# Nanobody substitutions against a winged helix-turn-helix protein

The target was a winged helix-turn-helix domain-containing protein from Bacillota.

Target sequence, possibly a single domain of the protein: MNQSFSLGDLYIDYDKRIVTVVGKAVHLTPIEYRIIVLLSLNAGTVLTHEFLCRELWGPYAGKSKALRVNVANLRRKIEKNTADPQYILTEMGVGYRMLEEI

Starting nanobody, numbered sequentially rather than by an antibody scheme: EVQLLESGGGLVQAGDSLRLSCAASGRTSIIKGMGWFRQAPGKEREFVAAIIFGLDTTYYADSVKGRFTISRDNAKNTVYLQMNSLKPEDTAIYYCAAARKGLAGRYPLPDLYDYWGQGTQVTVSS

A model of the two together, with the target as the first chain:
């Protein structure tokens, strides 16, 4: 079924759990990988902090700070300029969204 | 152009098990998740279970938790619904559905599924 995602230079192989940027493999921690999978499968939709935390750490986890740190680390690995991100946008006060096109 | 074909329905006794299959064909690479819905006579179509591709996260209606299990076979483009401990109130037409977009917390909403099977009848007698 659906086994990959492409957006600009970002590529994800869901079956092999491989992420590349400009054709180069990028090592993601397990949490970083789960974040990029959740965002990419829902590209164009804002995923709230609460939803992401629940999916990553379960209900009642209260991991808002950990989420922000992991998204920042993920951005550093896939974005050319983290101050002007091309893939993962912050929706202020709400959550994060992956773009559908660049 | 995704086609979904359910199979495995039938008439069984309360307490029995059945396994439903949903085979996907056509442009299956665009599917982000799949689910099962059911509709009993005189009732609205209700959510049963969903599987979201990528992390293979599964979700269930409260009425079936612990009894039903959704799974998929990556190689066969097939999703299964294992139904154990069947009750007469499980009697319904069971529909397979597939979505092109992620279902992010909205997996129970039928309107978000783009493709539907024809349904398979499950009848559970006492």
């Amino acid at each position: 079924m659906n086994q990959s995602f492409s957006l600009g230079d970002l590529y994800i192989d869901y079956d092999k759990r491989i992420v590349t940027v400009v054709g180069k493999a990028v090592h993601l921690t397990p949490i970083e990988y789960r974040i990029i999978v959740l965002l990419s499968l829902n590209a164009g939709t804002v995923l709230t902090h609460e939803f992401l935390c629940r999916e990553l750490w379960g209900p009642y986890a209260g991991k808002s700070k950990a989420l922000r740190v992991n998204v920042a680390n993920l951005r550093r690995k896939i974005e050319k300029n983290t101050a002007d991100p091309q893939y993962i946008l912050t929706e202020m006060g709400v959550g994060y969204r992956m773009l559908e096109e660049i | 152009e995704v086609q979904l074909l359910e199979s495995g329905g039938g008439l069984v006794q309360a307490g029995d098990s059945l396994r439903l299959s949903c085979a996907a064909s056509g442009r299956t690479s665009i599917i982000k998740g799949m689910g099962w819905f059911r509709q009993a006579p005189g009732k609205e179509r209700e959510f049963v279970a969903a599987i979201i591709f990528g992390l293979d996260t599964t979700y269930y209606a409260d009425s079936v938790k612990g009894r039903f299990t959704i799974s998929r076979d990556n190689a066969k483009n097939t999703v299964y619904l294992q139904m154990n401990s069947l009750k007469p109130e499980d009697t319904a037409i069971y529909y397979c559905a597939a979505a092109r977009k992620g279902l992010a917390g909205r997996y129970p909403l039928p309107d978000l599924y783009d493709y539907w099977g024809q349904g398979t009848q499950v009848t559970v007698s006492s």

Nothing here was measured: the structures are predictions, and every statement about binding was inferred from them.

## G102R

The G102R mutant ranked worse than the starting design. Gly102, in the nanobody's CDR3 loop, had formed a backbone-to-backbone hydrogen bond with Leu41 on a target helix. With arginine there, the complex could not be modelled with confidence. Arginine has the same backbone bonding groups, so the difficulty may have been its bulk or the loss of glycine's conformational freedom. The starting sequence remained the working design.

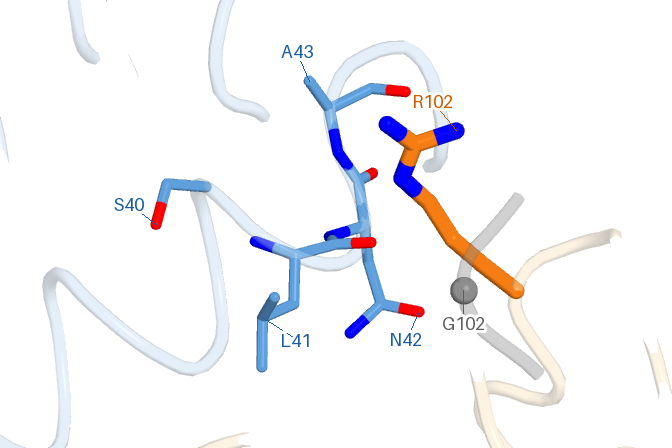
G102R beside target Leu41, Asn42 and Ala43, with the old side chain in gray, the new one in orange and target residues in blue. Only one of the repeated predictions is pictured each time, with dashes for its possible hydrogen bonds; the text follows the consensus of the predictions, so the two can differ.

## G54A

With G54A, the modelled interaction became much stronger. Gly54 in CDR2 had only grazed the target's Tyr14, Val37 and Leu41, whereas alanine packed against Tyr14 and Leu41. Its methyl group probably filled a small hydrophobic gap that glycine had left open.

Other contacts shifted too. The binder's Leu55 gained packing against target Leu41, and the backbone of binder Ser29 gained a hydrogen bond to target Gln3, while binder Met34 lost its contact with target Met1. This mutant became the working design.

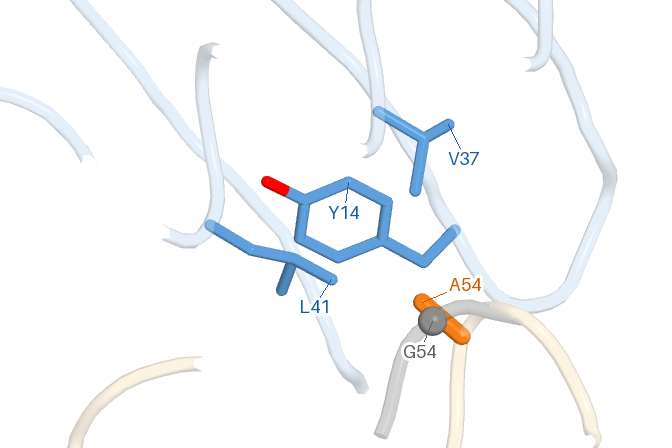
G54A with target Tyr14, Val37 and Leu41.

## P108Y + P110E

Together, P108Y + P110E ranked better than the working design. Neither CDR3 position touched the target consistently before or after, so the contacts did not explain the gain. Proline restricts the backbone, and replacing it may have let the loop settle more favorably. Both substitutions were carried forward, though neither could be credited individually.

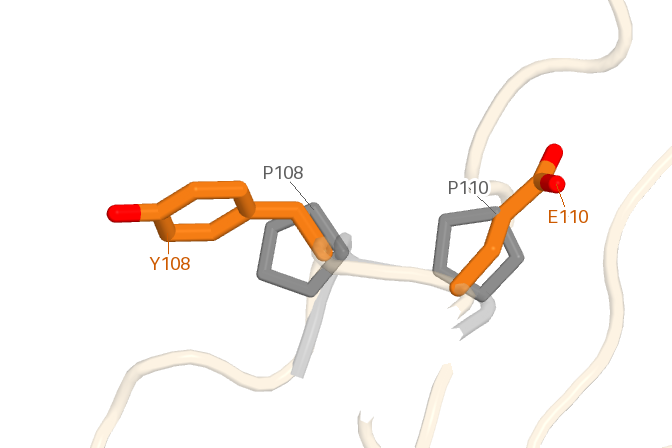
P108Y + P110E, with no target residue near enough to be drawn.

## I31T + L55N

The I31T + L55N mutant ranked far worse. In the working design, the backbone of Ile31 in CDR1 hydrogen-bonded to target Gln3, and Leu55 in CDR2 packed against Val37, Leu38 and Leu41 on the target helix. The mutant had no reliable predicted binding arrangement.

Asparagine is close to leucine in size, but its polar amide is a poor partner for such a hydrophobic patch. That was a plausible cause, although threonine could also have disturbed CDR1. Both substitutions were discarded.

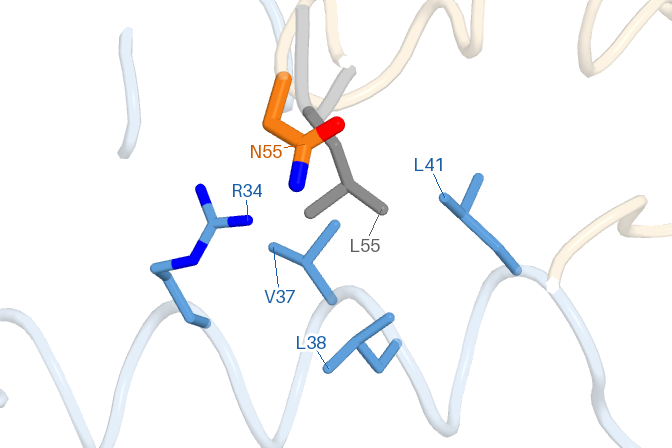
L55N, laid onto the earlier design's pose, with target Arg34, Val37, Leu38 and Leu41.

## G33A

G33A strengthened the modelled interaction. Position 33 in CDR1 made no lasting target contact as either glycine or alanine, so any explanation had to be indirect. Alanine allows fewer backbone conformations and may have steadied the neighboring binder residues Ile31 and Lys32, which did touch the target. The working design now carried G33A along with G54A, P108Y and P110E.

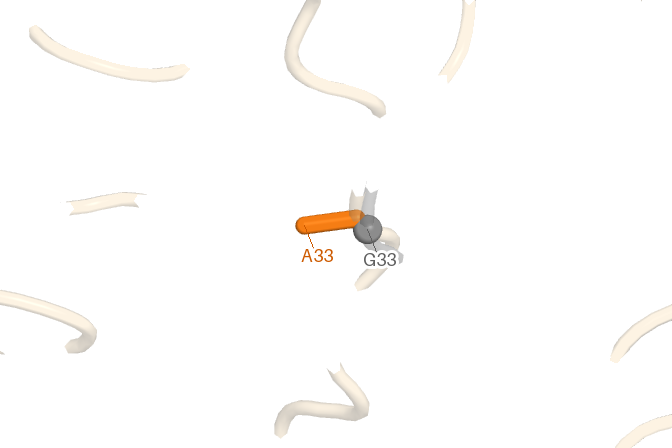
G33A, with no target residue within drawing range.

## L103E

L103E produced a much weaker modelled interaction. Leu103 in CDR3 had hydrogen-bonded through its backbone to target Asn42, and with glutamate the prediction no longer placed the nanobody confidently. The backbone bond alone did not explain this, since glutamate could in principle make it too. Leucine may have helped shape the loop, or a charge may have been hard to accommodate so near the interface. Leu103 was retained.

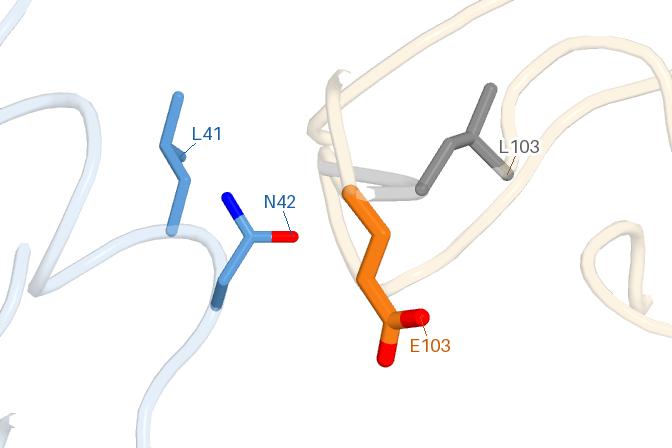
L103E near target Leu41 and Asn42.

## L55D

The L55D mutant ranked far below the working design. Leucine's packing against target Val37, Leu38 and Leu41 disappeared, and aspartate found no persistent contact in its place. The backbone hydrogen bond from binder Ser29 to target Gln3 was also lost. A short, charged side chain is costly to strip of water and offers little nonpolar surface in return, which probably made it a poor match for this patch. The substitution was dropped.

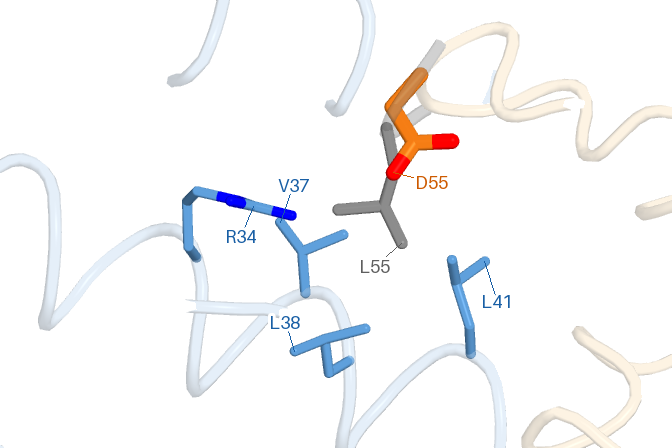
L55D with target Arg34, Val37, Leu38 and Leu41.

## K32H

When K32H was introduced, the modelled interaction weakened. Lys32 in CDR1 had hydrogen-bonded to target Gln3 and packed against Leu41. Histidine kept the Leu41 packing but bonded to target Asn2 instead, and packed against it as well.

Nearby, binder Ile31 formed a backbone-to-backbone bond with Asn2 and binder Met34 packed on target Met1, while the backbones of Ser29 and Ile31 both lost their bonds to Gln3. The shorter, stiffer histidine seemed to favor a different and less useful arrangement of the target's N-terminus. Lysine stayed.

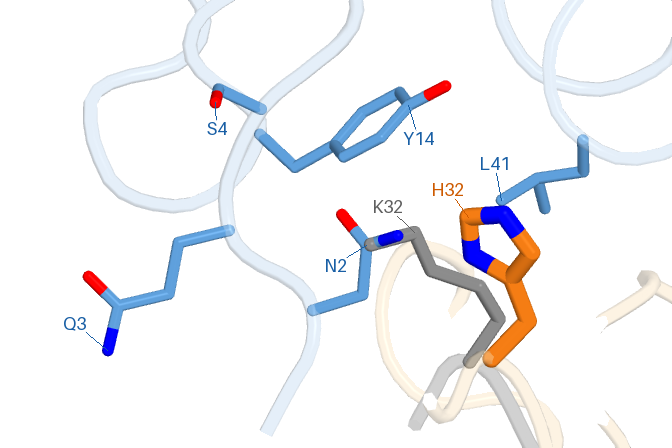
K32H among target Asn2, Gln3, Ser4, Tyr14 and Leu41.

## L55I

L55I ranked worse. Isoleucine still packed against target Val37, but it lost leucine's contacts with Leu38 and Leu41. These side chains are isomers of similar hydrophobicity, so the result pointed to shape. Isoleucine branches closer to the backbone, which probably kept it from spreading across the helix surface in the same way. The working design kept leucine.

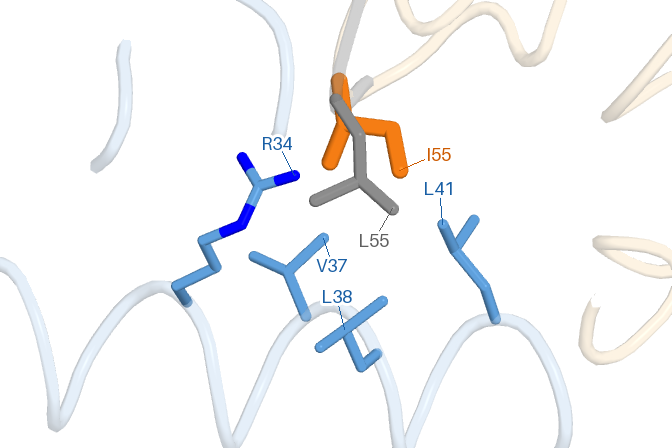
L55I beside target Arg34, Val37, Leu38 and Leu41.

## I52Y + G105M

The modelled interaction was much weaker for I52Y + G105M. Ile52 in CDR2 had lightly brushed target Leu41, and Gly105 in CDR3 had done the same with target Phe51. With both enlarged, no dependable placement of the nanobody emerged. A glancing contact does not guarantee spare room, and either new side chain may have crowded the interface or distorted its own loop. Their effects could not be separated, and neither was kept.

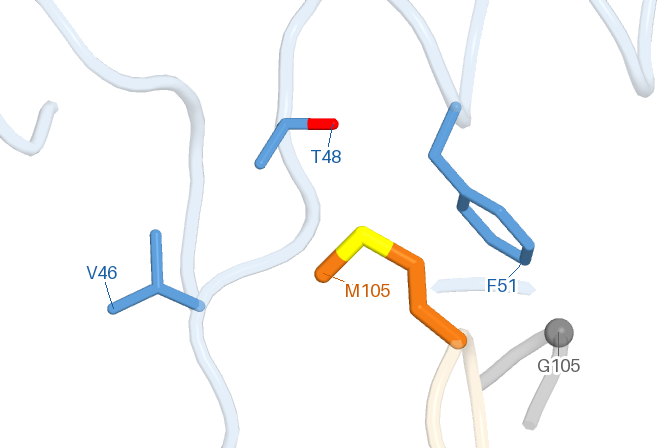
G105M near target Val46, Thr48 and Phe51.

## G102A

G102A ranked far worse than the working design. As with arginine at this position, the complex became too uncertain to show whether the backbone bond to target Leu41 survived. Since even a methyl group was poorly tolerated, arginine's size and charge were unlikely to be the whole explanation. The loop probably needed a backbone conformation, or a closeness of approach, that suited glycine. Gly102 remained.

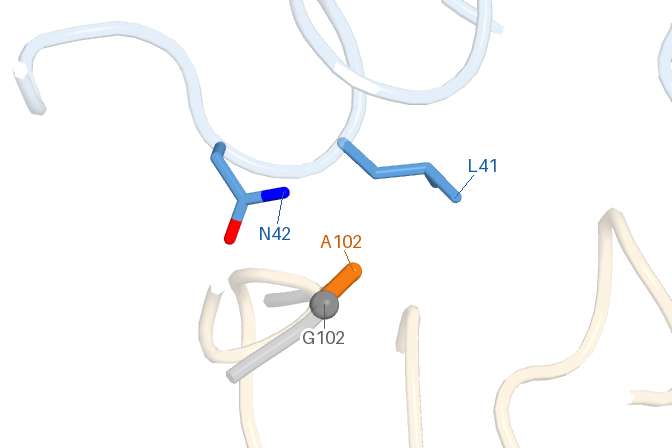
G102A next to target Leu41 and Asn42.

## L55E

L55E weakened the modelled interaction. Glutamate kept the packing against target Val37 and formed salt bridges with target Arg17 and Arg34, but gave up Leu38 and Leu41. Binder Ser29 and Lys32 lost their hydrogen bonds to target Gln3, while Lys32 bonded to the backbone of target Ser4 and binder Phe53 packed on Gln3.

Glutamate's extra length may explain why it reached the arginines and cost less than aspartate had. Even so, the salt bridges apparently did not make up for what was lost, and the mutant was set aside.

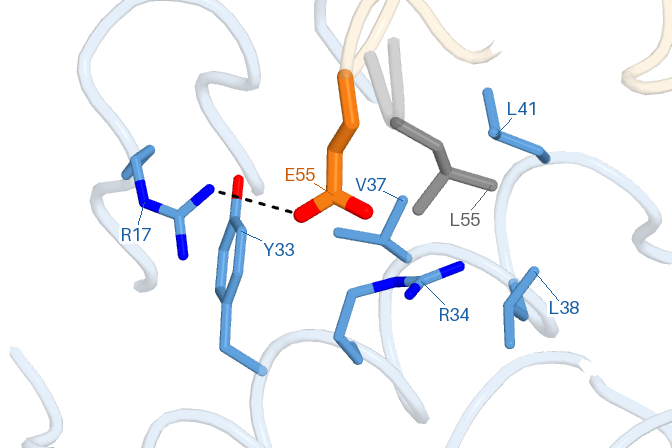
L55E with target Arg17, Arg34, Val37, Leu38 and Leu41.

## S29T

The S29T mutant ranked about the same as the working design. Both residues at this CDR1 position hydrogen-bonded to target Gln3 through the backbone, so threonine's extra methyl group apparently neither helped nor interfered. Serine was left in place.

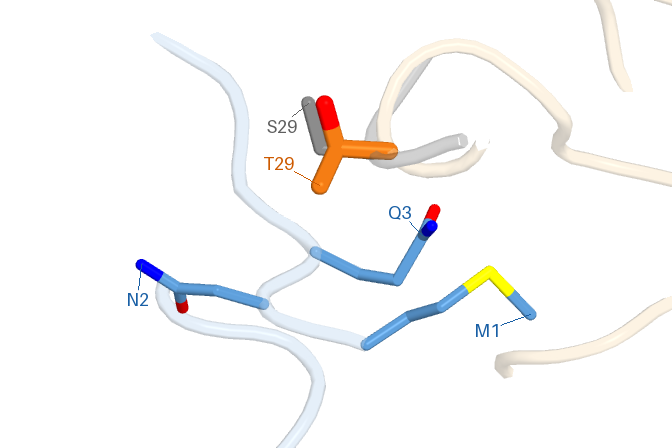
S29T alongside target Met1, Asn2 and Gln3.

## L112E

L112E left the modelled interaction essentially unchanged. Neither leucine nor glutamate at this CDR3 position stayed in contact with the target. Binder Ala104 gained packing against target Asn42, but without an evident benefit. Position 112 seemed far enough from the interface to accept a charge, and the substitution was not carried forward.

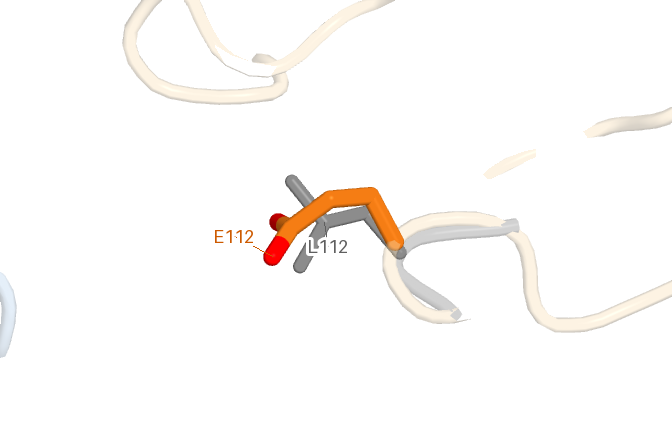
L112E, with no target residue close enough to appear.

## L55M + A104N

The L55M + A104N mutant ranked worse. Like leucine, methionine packed against target Val37, Leu38 and Leu41. Asn104 in CDR3 kept alanine's backbone hydrogen bond to target Asn42 and added packing against Thr45.

Farther away, however, binder Ser29 and Lys32 lost their bonds to target Gln3. Preserving the local contacts was therefore not enough, perhaps because one or both substitutions shifted the fit of CDR1. Neither could be singled out, and both were dropped.

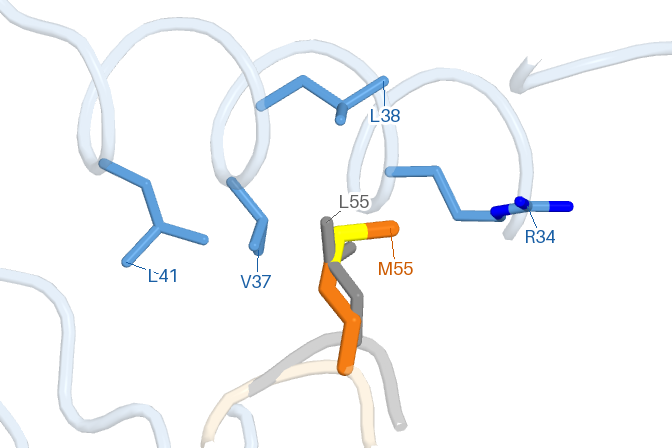
L55M with target Arg34, Val37, Leu38 and Leu41.

## L55K + K101D

With L55K + K101D, the modelled interaction became far weaker. Leu55 had covered the hydrophobic patch, while Lys101 in CDR3 had hydrogen-bonded to the backbone of target Ala43 and formed a salt bridge with target Glu100. The mutant gave no trustworthy model of the complex.

In the earlier arrangement, Lys55 would have put a positive charge near target Arg34, and Asp101 a negative charge near Glu100. Either mismatch could have been responsible. The working design was unchanged.

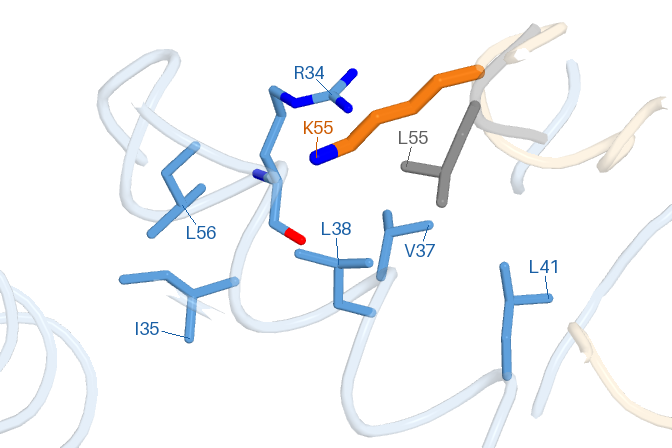
L55K, superimposed on the earlier design's pose, with target Arg34, Val37, Leu38 and Leu41.

## Y59D

Y59D ranked far worse. Tyr59 in CDR2 had hydrogen-bonded to the target's helical Glu55, whereas aspartate made no sustained target contact. Tyrosine holds a hydrogen-bond donor at the end of a long, rigid side chain. Aspartate is much shorter and normally negative, so it was probably unable to reach Glu55 and may have been repelled by it. Tyrosine was kept.

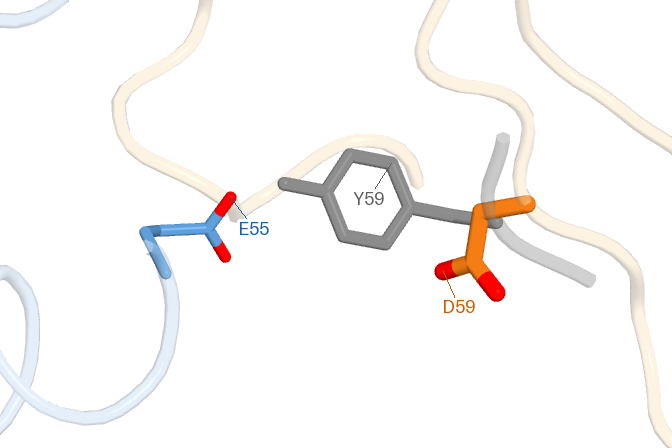
Y59D and target Glu55.

## L55S

For L55S, the modelled interaction was much weaker. Serine made no consistent target contact, probably being too small and polar to cover Val37, Leu38 and Leu41. Binder Ser29 and Lys32 also lost their bonds to target Gln3. New hydrogen bonds from binder Lys32 and Asn74 to the backbones of target Ser4 and Met1, respectively, did not compensate. Leucine stayed in the working design.

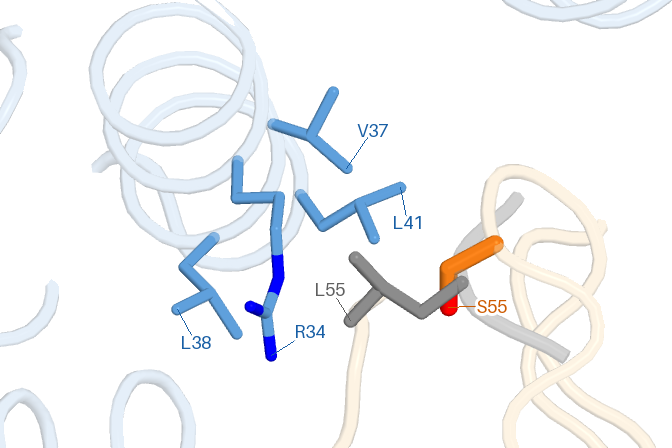
L55S facing target Arg34, Val37, Leu38 and Leu41.

## G33A + G54A + P108Y + P110E

The best design overall combined G33A + G54A + P108Y + P110E. It ranked far better than the starting nanobody, although confidence in its predicted interface was only moderate.

Final sequence: EVQLLESGGGLVQAGDSLRLSCAASGRTSIIKAMGWFRQAPGKEREFVAAIIFALDTTYYADSVKGRFTISRDNAKNTVYLQMNSLKPEDTAIYYCAAARKGLAGRYYLEDLYDYWGQGTQVTVSS

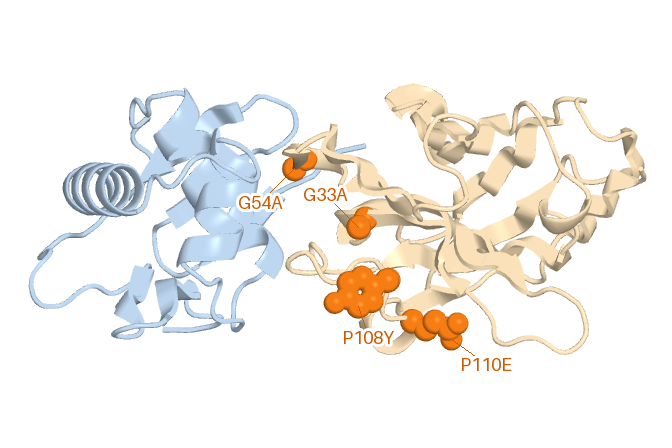
The whole final complex, with the target in pale blue, the binder in pale orange and the side chains that differ from the start as orange spheres.

## What the predictions favored

The predictions favored a close hydrophobic fit around the target's Tyr14, Val37, Leu38 and Leu41. On the binder, this meant a small methyl group at position 54 and leucine at 55. Polar, charged or differently branched side chains at 55 ranked worse, even when they formed salt bridges.

In CDR3, Gly102, Leu103 and Ala104 made backbone hydrogen bonds to target Leu41 and Asn42. The predictions argued against adding a side chain at 102, placing glutamate at 103, or enlarging 52 and 105 together. The target's acidic residues appeared to call for long donors: Tyr59 for Glu55 and, less certainly because it was never changed alone, Lys101 for Glu100.

At the target's N-terminus, the preferred arrangement had binder Ser29, Ile31 and Lys32 bonded to Gln3, with binder Phe53 and framework Asn77 packed on Met1. Threonine was tolerated at 29, but lysine was preferred to histidine at 32. Away from direct contact, the predictions favored alanine at 33 and the pairing of Tyr108 with Glu110, possibly for their effects on loop shape.